# A nanobody against an IS110 transposase, design by design

Our target was an IS110 family transposase from Bacillales, possibly just one domain of it. The site was a largely helical surface, where charged residues sat beside leucine, isoleucine and tyrosine side chains.

The target sequence: MSKMLVGIDVSLRSHHVQCMDEAGRSLASFSVSNDQNGADTLIKRMLETSEKVNSHILQIGMEATSNLGWHLAHYLKDQLQGYEPKLKAQIYVLNARKVARFPNFNSYTTKKDA

The binder was a 126-residue nanobody, numbered sequentially along its chain rather than by an antibody scheme.

The starting sequence: QVQLQESGGGLVQAGGSLRLSCAASERTSSFKPMGWFRQGPGKEREFAAAINLLLDRTYYADSVKGRFTISRDNDKNTVYLQMNSLKPDDTAVYYCAATRRLYLLDEIKASDFAYWGQGTQVTVSS

Predicted complex (target, then binder):
């Protein structure tokens, strides 16, 4: 039973999301809108991907450069708490130096210029 | 100001069928689980069926498995409970319920639901 890593590049219009295994191999990549419907789609896609690969631990990282990251992290924590202990979600709001823990997270940061 | 309105209750003979509807005043995508509880004469309110509207997963109490089917119509903001092979023991007031948080449906209690309808009576005669 492996961990699934989820990197989220948070922006004003949309979020780019990459789900990876512990080796950094991509499991899913998608974009969601920056609203509650987008956050719910993000939850659905993460849960579907974790079940497909039989993962019970999500490590979710996002950048701390705006209140958007903190708002999304809070929403995800609130929504996923009801799934414990079946699925454990670990949510990290990171600065740029720490995003290297999630492969390809730096490439998502450079896309914020759009 | 979330409103849930049940309809489709009534009197039916044993072995018959009814379909209950629960119309929501908001898009059903605003909720995570929606479902049905029922309260028979002299009994506590008990779980009957639920659907997780985010994940499209259904769950049923053992007493109704194979006879009841929960479904949704997003265009009408409505969740349905198709009840087949009805028994006198199915006689109850059926309540629609909803909440906005994810829960494990097989461990959800009535106290986990924030929004409730007024109820619709189902009576099954022998």
């Amino acid at each position: 039973m492996s961990k699934m890593l989820v990197g989220i590049d948070v922006s004003l219009r949309s979020h780019h999301v990459q789900c990876m295994d512990e080796a950094g191999r991509s499991l899913a990549s998608f974009s969601v809108s920056n609203d509650q419907n987008g956050a719910d789609t993000l939850i659905k896609r993460m849960l579907e991907t974790s079940e497909k690969v039989n993962s019970h631990i999500l490590q979710i990282g996002m950048e701390a450069t705006s209140n958007l990251g903190w708002h999304l992290a809070h929403y995800l924590k609130d929504q996923l708490q009801g799934y414990e202990p079946k699925l454990k979600a670990q949510i990290y709001v990171l600065n740029a130096r720490k995003v290297a823990r999630f492969p390809n997270f730096n490439s998502y940061t450079t896309k914020k210029d759009a | 100001q979330v409103q849930l309105q049940e309809s489709g209750g009534g009197l039916v003979q044993a072995g018959g069928s009814l379909r209950l509807s629960c119309a929501a005043s908001e898009r059903t995508s605003s909720f995570k689980p929606m479902g049905w509880f029922r309260q028979g004469p002299g009994k506590e309110r008990e779980f009957a069926a639920a659907i997780n509207l985010l994940l499209d997963r259904t769950y049923y109490a053992d007493s109704v498995k194979g006879r009841f089917t929960i479904s949704r119509d997003n265009d009408k903001n409505t969740v349905y409970l198709q009840m087949n092979s009805l028994k006198p023991d199915d006689t109850a007031v059926y309540y629609c319920a909803a909440t906005r948080r994810l829960y494990l449906l097989d461990e959800i209690k009535a106290s986990d639901f924030a929004y409730w309808g007024q109820g619709t009576q189902v009576t099954v005669s022998s």

Every structure and every verdict on binding here came from computation, and none from experiment. A script chose replacements and applied them to the best design so far, which I will call the template.

At the start, the nanobody's CDR1 loop reached the target's D40, Y75 and Q79. CDR2 lay along the helix running from the target's D40 to E51, while CDR3 met its D78, Q79, Y83 and K86.

## 1. K32L+R101G

We began with K32L+R101G, which was far inferior by the score. In the template, the binder's K32 formed a salt bridge with the target's D40 and hydrogen bonds with Y75 and Q79. Its R101 engaged both the carboxylate and the backbone of the target's D78. Neither leucine nor glycine has a side chain capable of such bonds, and no reliable pose emerged.

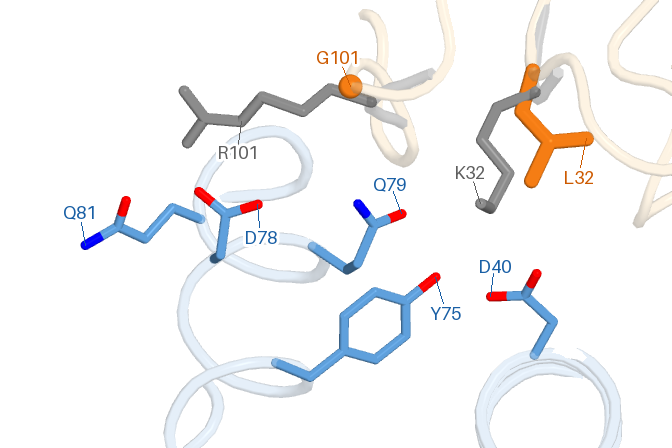
K32L+R101G laid onto the template's pose near the target's D40, Y75, D78 and Q79, with old side chains gray, new ones orange and target residues blue. Throughout, dashed lines are the polar contacts of just the one model drawn; the text goes by what most predictions agree on, which may be fewer bonds.

## 2. R101Y+L102Q

R101Y+L102Q also came out far inferior. Both replacements fell in CDR3: tyrosine removed the charge that had paired with the target's D78, and glutamine put a polar amide where leucine had rested against the target's Y83. Either could explain why the complex could not be modelled with confidence.

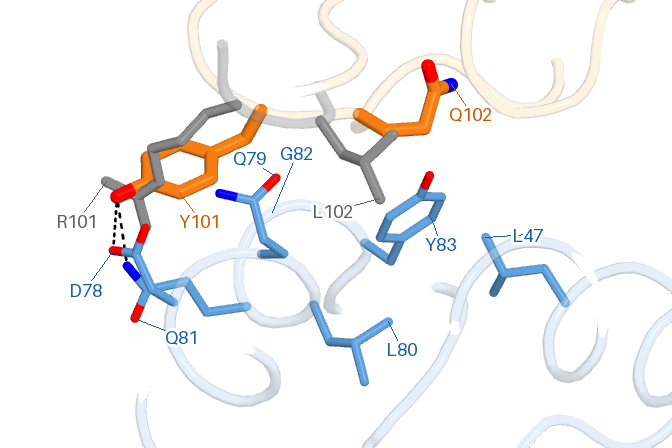
R101Y+L102Q near the target's D78, Q79 and Y83.

## 3. L54F+R101K

The score placed L54F+R101K far below the template. The binder's L54 had nestled against the target's D40, I43 and K44, where a rigid ring may have fitted poorly. Lysine kept the charge at 101, though it offers less reach and fewer hydrogen-bonding options than arginine. The pose was too uncertain to tell which mattered.

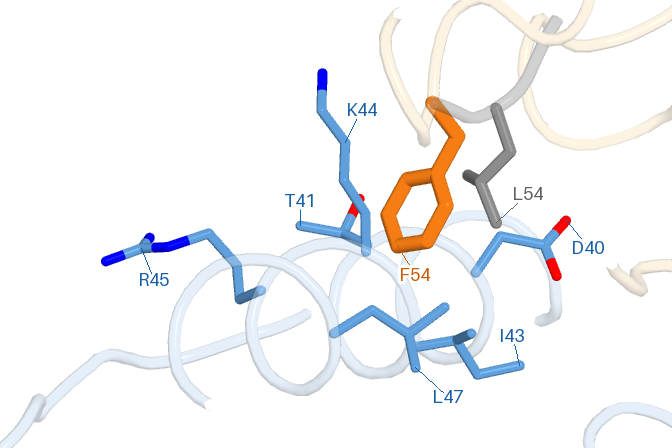
L54F laid onto the template's pose beside the target's D40, I43 and K44.

## 4. R57F+Y103F

With R57F+Y103F, the design was again far inferior. R57, in CDR2, had made a salt bridge with the target's E51, whereas the binder's Y103 only grazed the target's G82 and Y83. No dependable pose was found. I would suspect the lost charge before the lost hydroxyl, but that is an inference.

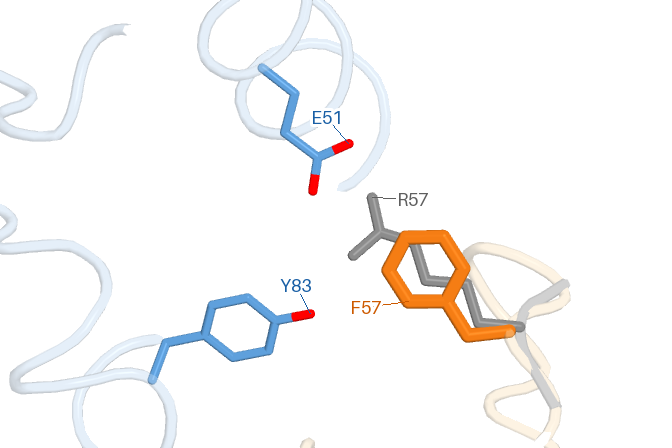
R57F laid onto the template's pose near the target's E51 and Y83.

## 5. R57K+R101E

R57K+R101E proved far inferior by the score, with no trustworthy placement on the target. Lysine could in principle still have paired with the target's E51. Glutamate at 101, however, put a negative charge where arginine had faced the target's D78, plausibly turning attraction into repulsion.

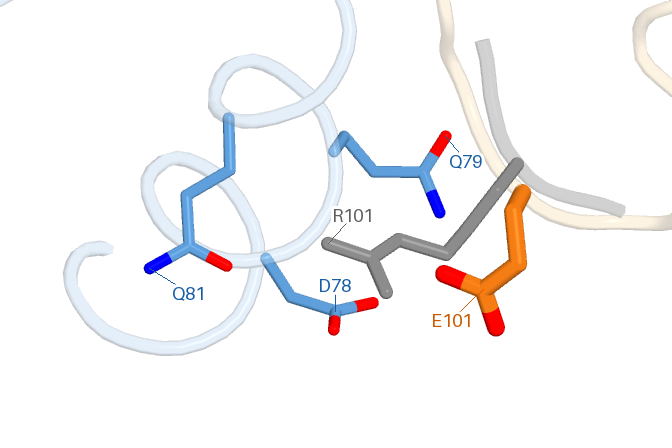
R101E laid onto the template's pose near the target's D78, Q79 and Q81.

## 6. S29K+R101M

Next came S29K+R101M, a far inferior design. The binder's S29, in CDR1, had no consistent contact to lose. Methionine is long and flexible like arginine, but cannot form a salt bridge with the target's D78. That pointed toward R101, although the pose was unresolved and the added lysine could have done harm too.

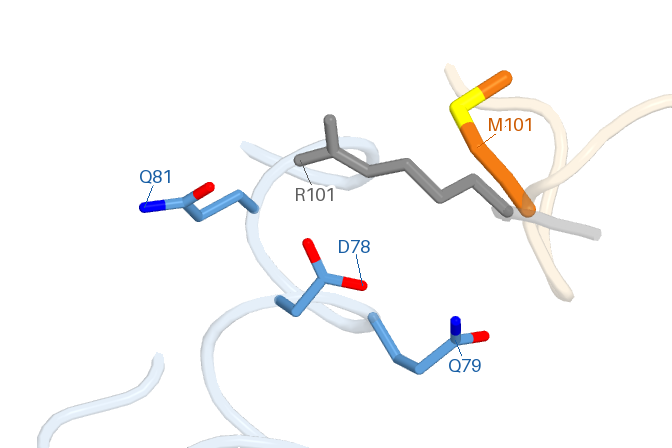
R101M laid onto the template's pose near the target's D78, Q79 and Q81.

## 7. R57G+Y103V

R57G+Y103V was inferior by the score, though less severely. Glycine removed the side chain that had reached the target's E51, and valine replaced a ring that had just brushed its G82 and Y83. Again there was no convincing pose, so contacts could not explain the smaller penalty.

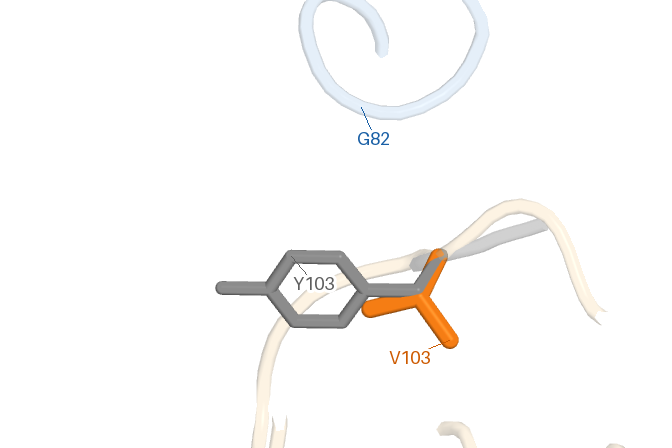
Y103V beside the target's G82.

## 8. R57E+R101Y

For R57E+R101Y, the verdict was far inferior. Both arginines had paired with target acids. Now a glutamate stood where the partner of the target's E51 had been, and a neutral ring replaced the partner of D78. Losing both salt bridges was a plausible reason that no reliable complex appeared.

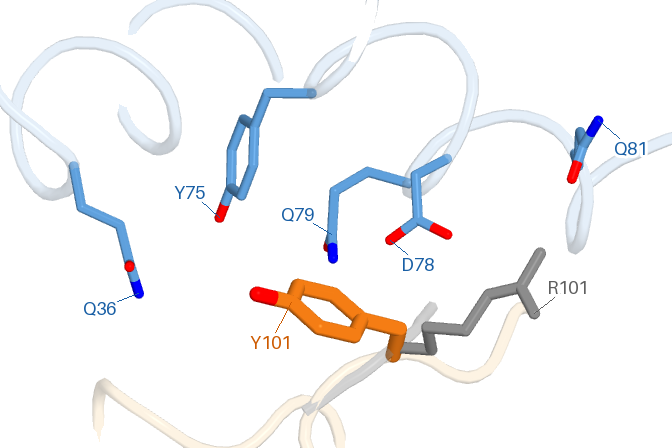
R101Y laid onto the template's pose near the target's Y75, D78 and Q79.

## 9. L54D+R101Y

L54D+R101Y likewise scored as far inferior and gave no credible pose. Aspartate shortened the binder's hydrophobic contact at 54 and brought a charge near the target's I43 and acidic D40, which the nearby K44 might not have offset. Tyrosine again removed the charge facing the target's D78, so the blame could not be divided.

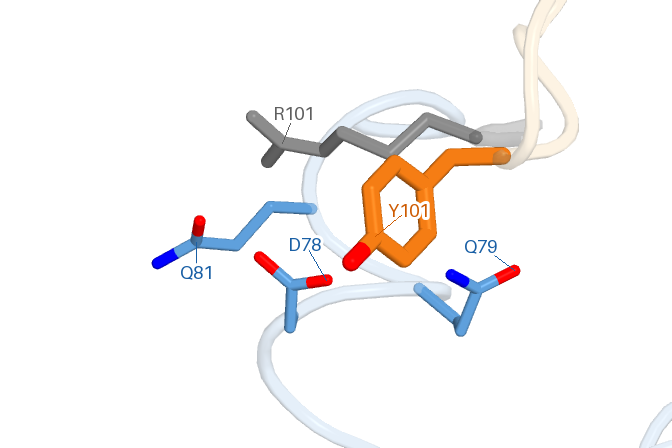
R101Y laid onto the template's pose near the target's D78, Q79 and Q81.

## 10. L55F+L102N

Replacing two leucines, L55F+L102N gave a far inferior design. The binder's L55 had lain against the target's K44 and L47, and its L102 against Y83. One became bulkier and the other polar. Disturbed packing was a reasonable guess, but the model was too uncertain to show it.

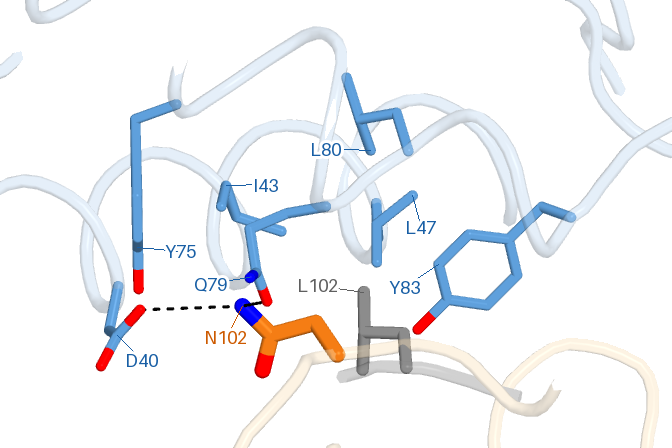
L102N near the target's I43, L47, Q79 and Y83.

## 11. R57K+L102F

By the score, R57K+L102F was far inferior. Notice that it kept a positive charge for the target's E51 and a hydrophobic group for its Y83, yet produced no secure pose. Chemical class alone was apparently not enough, and side-chain shape may have mattered at one or both positions.

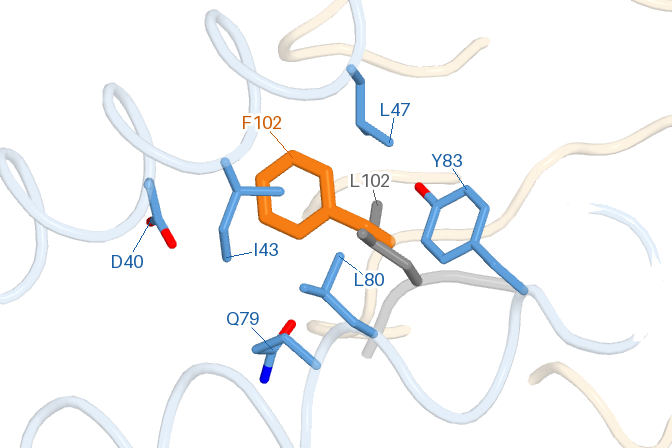
L102F near the target's I43, L47, Q79 and Y83.

## 12. L104P+I108V

L104P+I108V was superior by the score and became the template. Proline lay against the target's Y83 and K86, just as leucine had, while the binder's position 108 made no lasting contact before or after. These contacts therefore did not explain the gain. Proline restricts the backbone and may have steadied CDR3, but valine could also have contributed. Both were carried forward.

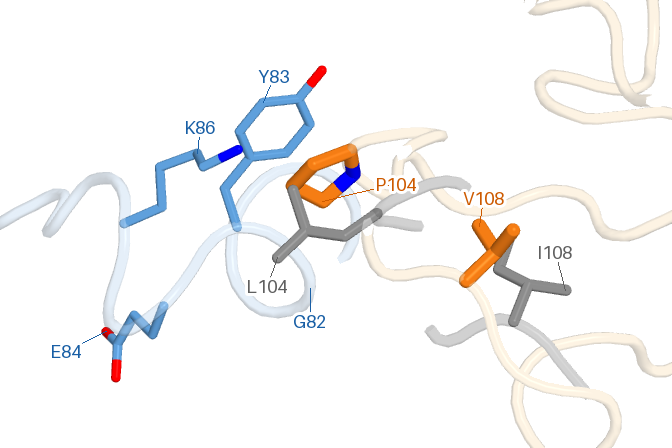
L104P+I108V with the target's G82, Y83, E84 and K86.

## 13. R57E+P104E

Against this new template, R57E+P104E was inferior. Glutamate at 104 stayed against the target's Y83 and gained a salt bridge with K86. Glutamate at 57 lost the bridge to the target's E51 and merely skimmed Y83. The new ion pair evidently did not make up for losing the old one, the proline, or both.

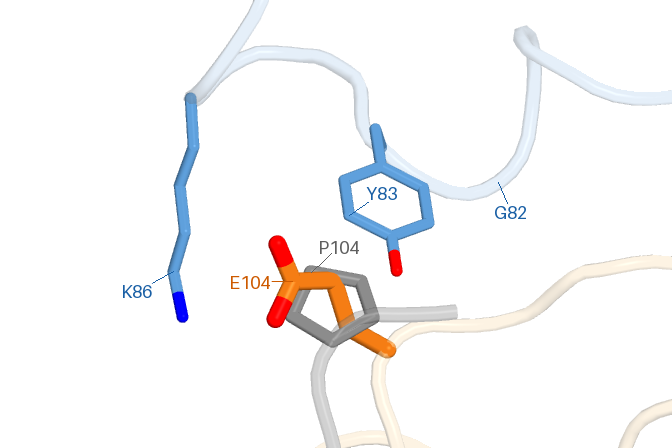
P104E beside the target's G82, Y83 and K86.

## 14. K32R+L102A

K32R+L102A turned out far inferior by the score. Arginine kept the salt bridge to the target's D40 and the hydrogen bond to Y75 that lysine made in this template, and alanine still touched the target's Y83. With the same partners retained, the size of the drop was unexplained. Alanine may have covered too little surface, or the larger arginine may have fitted less well.

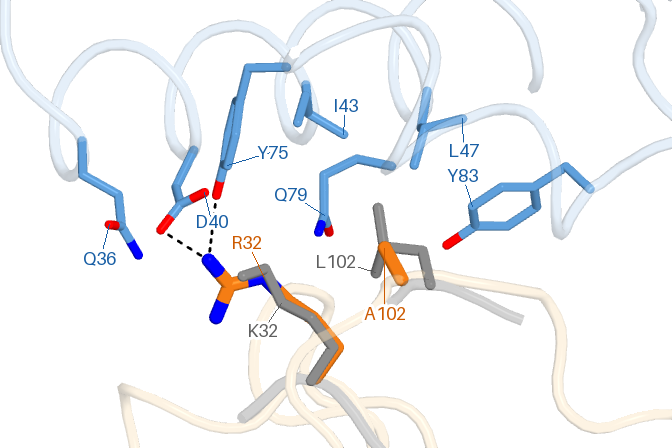
K32R+L102A near the target's D40, Y75 and Y83.

## 15. Y103F+P104L

The score ranked Y103F+P104L as inferior. The binder's Y103 had packed against the target's G82 in this template, whereas phenylalanine made only glancing contact with G82 and Y83. The restored leucine kept the contacts with the target's Y83 and K86 and added a backbone-to-backbone hydrogen bond to G82. The result was consistent with proline being useful, but looser packing at 103 could equally have been responsible.

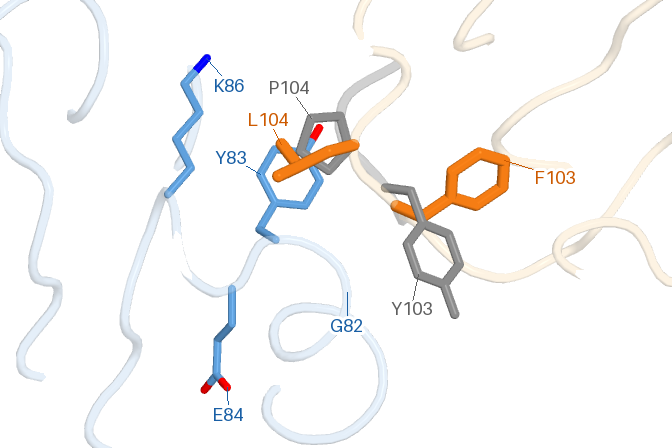
Y103F+P104L beside the target's G82, Y83 and K86.

## 16. L102S+Y103S

L102S+Y103S was also inferior to the template. Serine at 102 remained against the target's Y83, hydrogen-bonded to it, and made a backbone hydrogen bond to Q79. Serine at 103 gave up the packing on the target's G82 and only brushed Y83. Elsewhere, the binder's K32 lost its bond to the target's Y75. The new polar contacts seemingly could not replace the surface of two larger side chains.

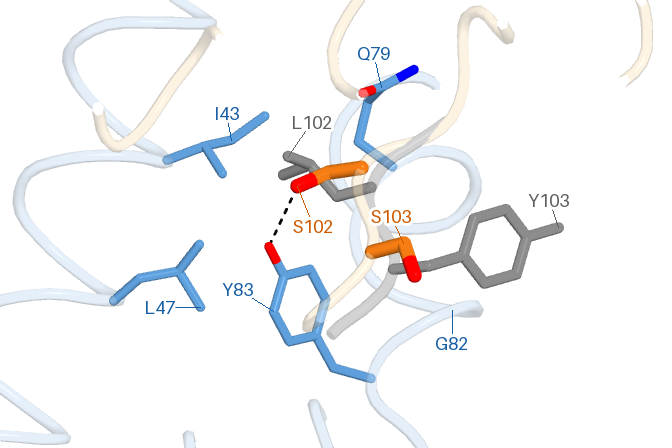
L102S+Y103S near the target's Q79, G82 and Y83.

## 17. T28I+D106E

T28I+D106E was superior by the score, and both replacements entered the template. The binder's position 28, in CDR1, had no stable target contact as either residue. In CDR3, D106 had formed a salt bridge with the target's K86, and glutamate preserved it. The extra methylene may have eased that pairing, but neither replacement was tested alone. The binder's K32 lost its hydrogen bond to the target's Y75 here too, so that bond appeared dispensable.

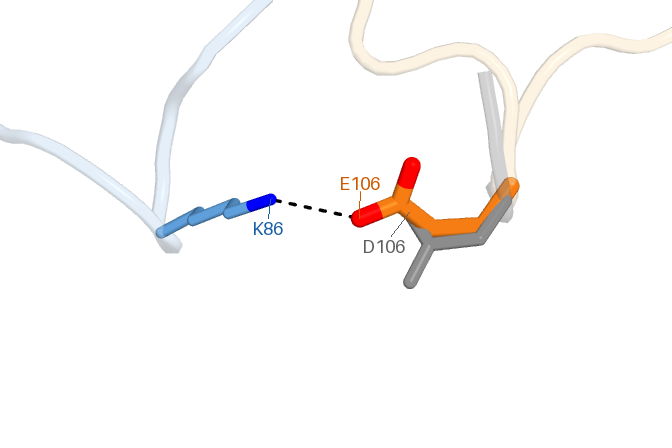
D106E beside the target's K86.

## Where the run ended

The best design overall was design 17, carrying T28I+L104P+D106E+I108V. It was far superior to the start by the score, although its predicted interface was only moderately confident.

The final sequence: QVQLQESGGGLVQAGGSLRLSCAASERISSFKPMGWFRQGPGKEREFAAAINLLLDRTYYADSVKGRFTISRDNDKNTVYLQMNSLKPDDTAVYYCAATRRLYPLEEVKASDFAYWGQGTQVTVSS

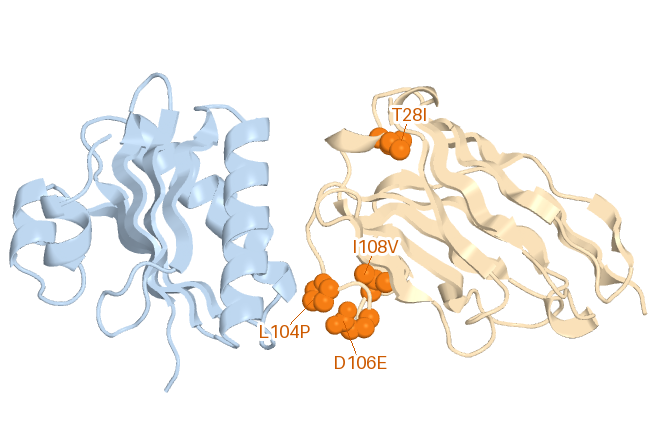
The whole final complex, with the target pale blue, the binder pale orange and the side chains that differ from the start as orange spheres.

## What this target wanted from a binder

The predictions favored complementary charges around hydrophobic packing. In the final model, the binder's K32 paired with the target's D40, R57 with E51, and E106 with K86, calling for two positive side chains and one acid. The binder's L54 lay against the target's D40 and K44, and L55 against K44 and L47. Medium-sized aliphatic residues seemed to suit both positions.

In CDR3, the preferred arrangement put leucine at 102 against the target's Y83, tyrosine at 103 against G82, and proline at 104 against Y83 and K86. The backbones of the binder's R100 and L102 hydrogen-bonded to the target's Q79. R101 also looked worth keeping: every design that replaced it was far inferior, although its starting bonds to the target's D78 were not among the final contacts.

Because replacements always came in pairs, the cautions remain inferences. The predictions argued against replacing R57 or R101, even with lysine, against aromatic or polar substitutes for the leucines at 54, 55 and 102, and against shrinking 102 or 103. They favored keeping that packing and those charge pairs intact over trading them for an extra hydrogen bond or salt bridge.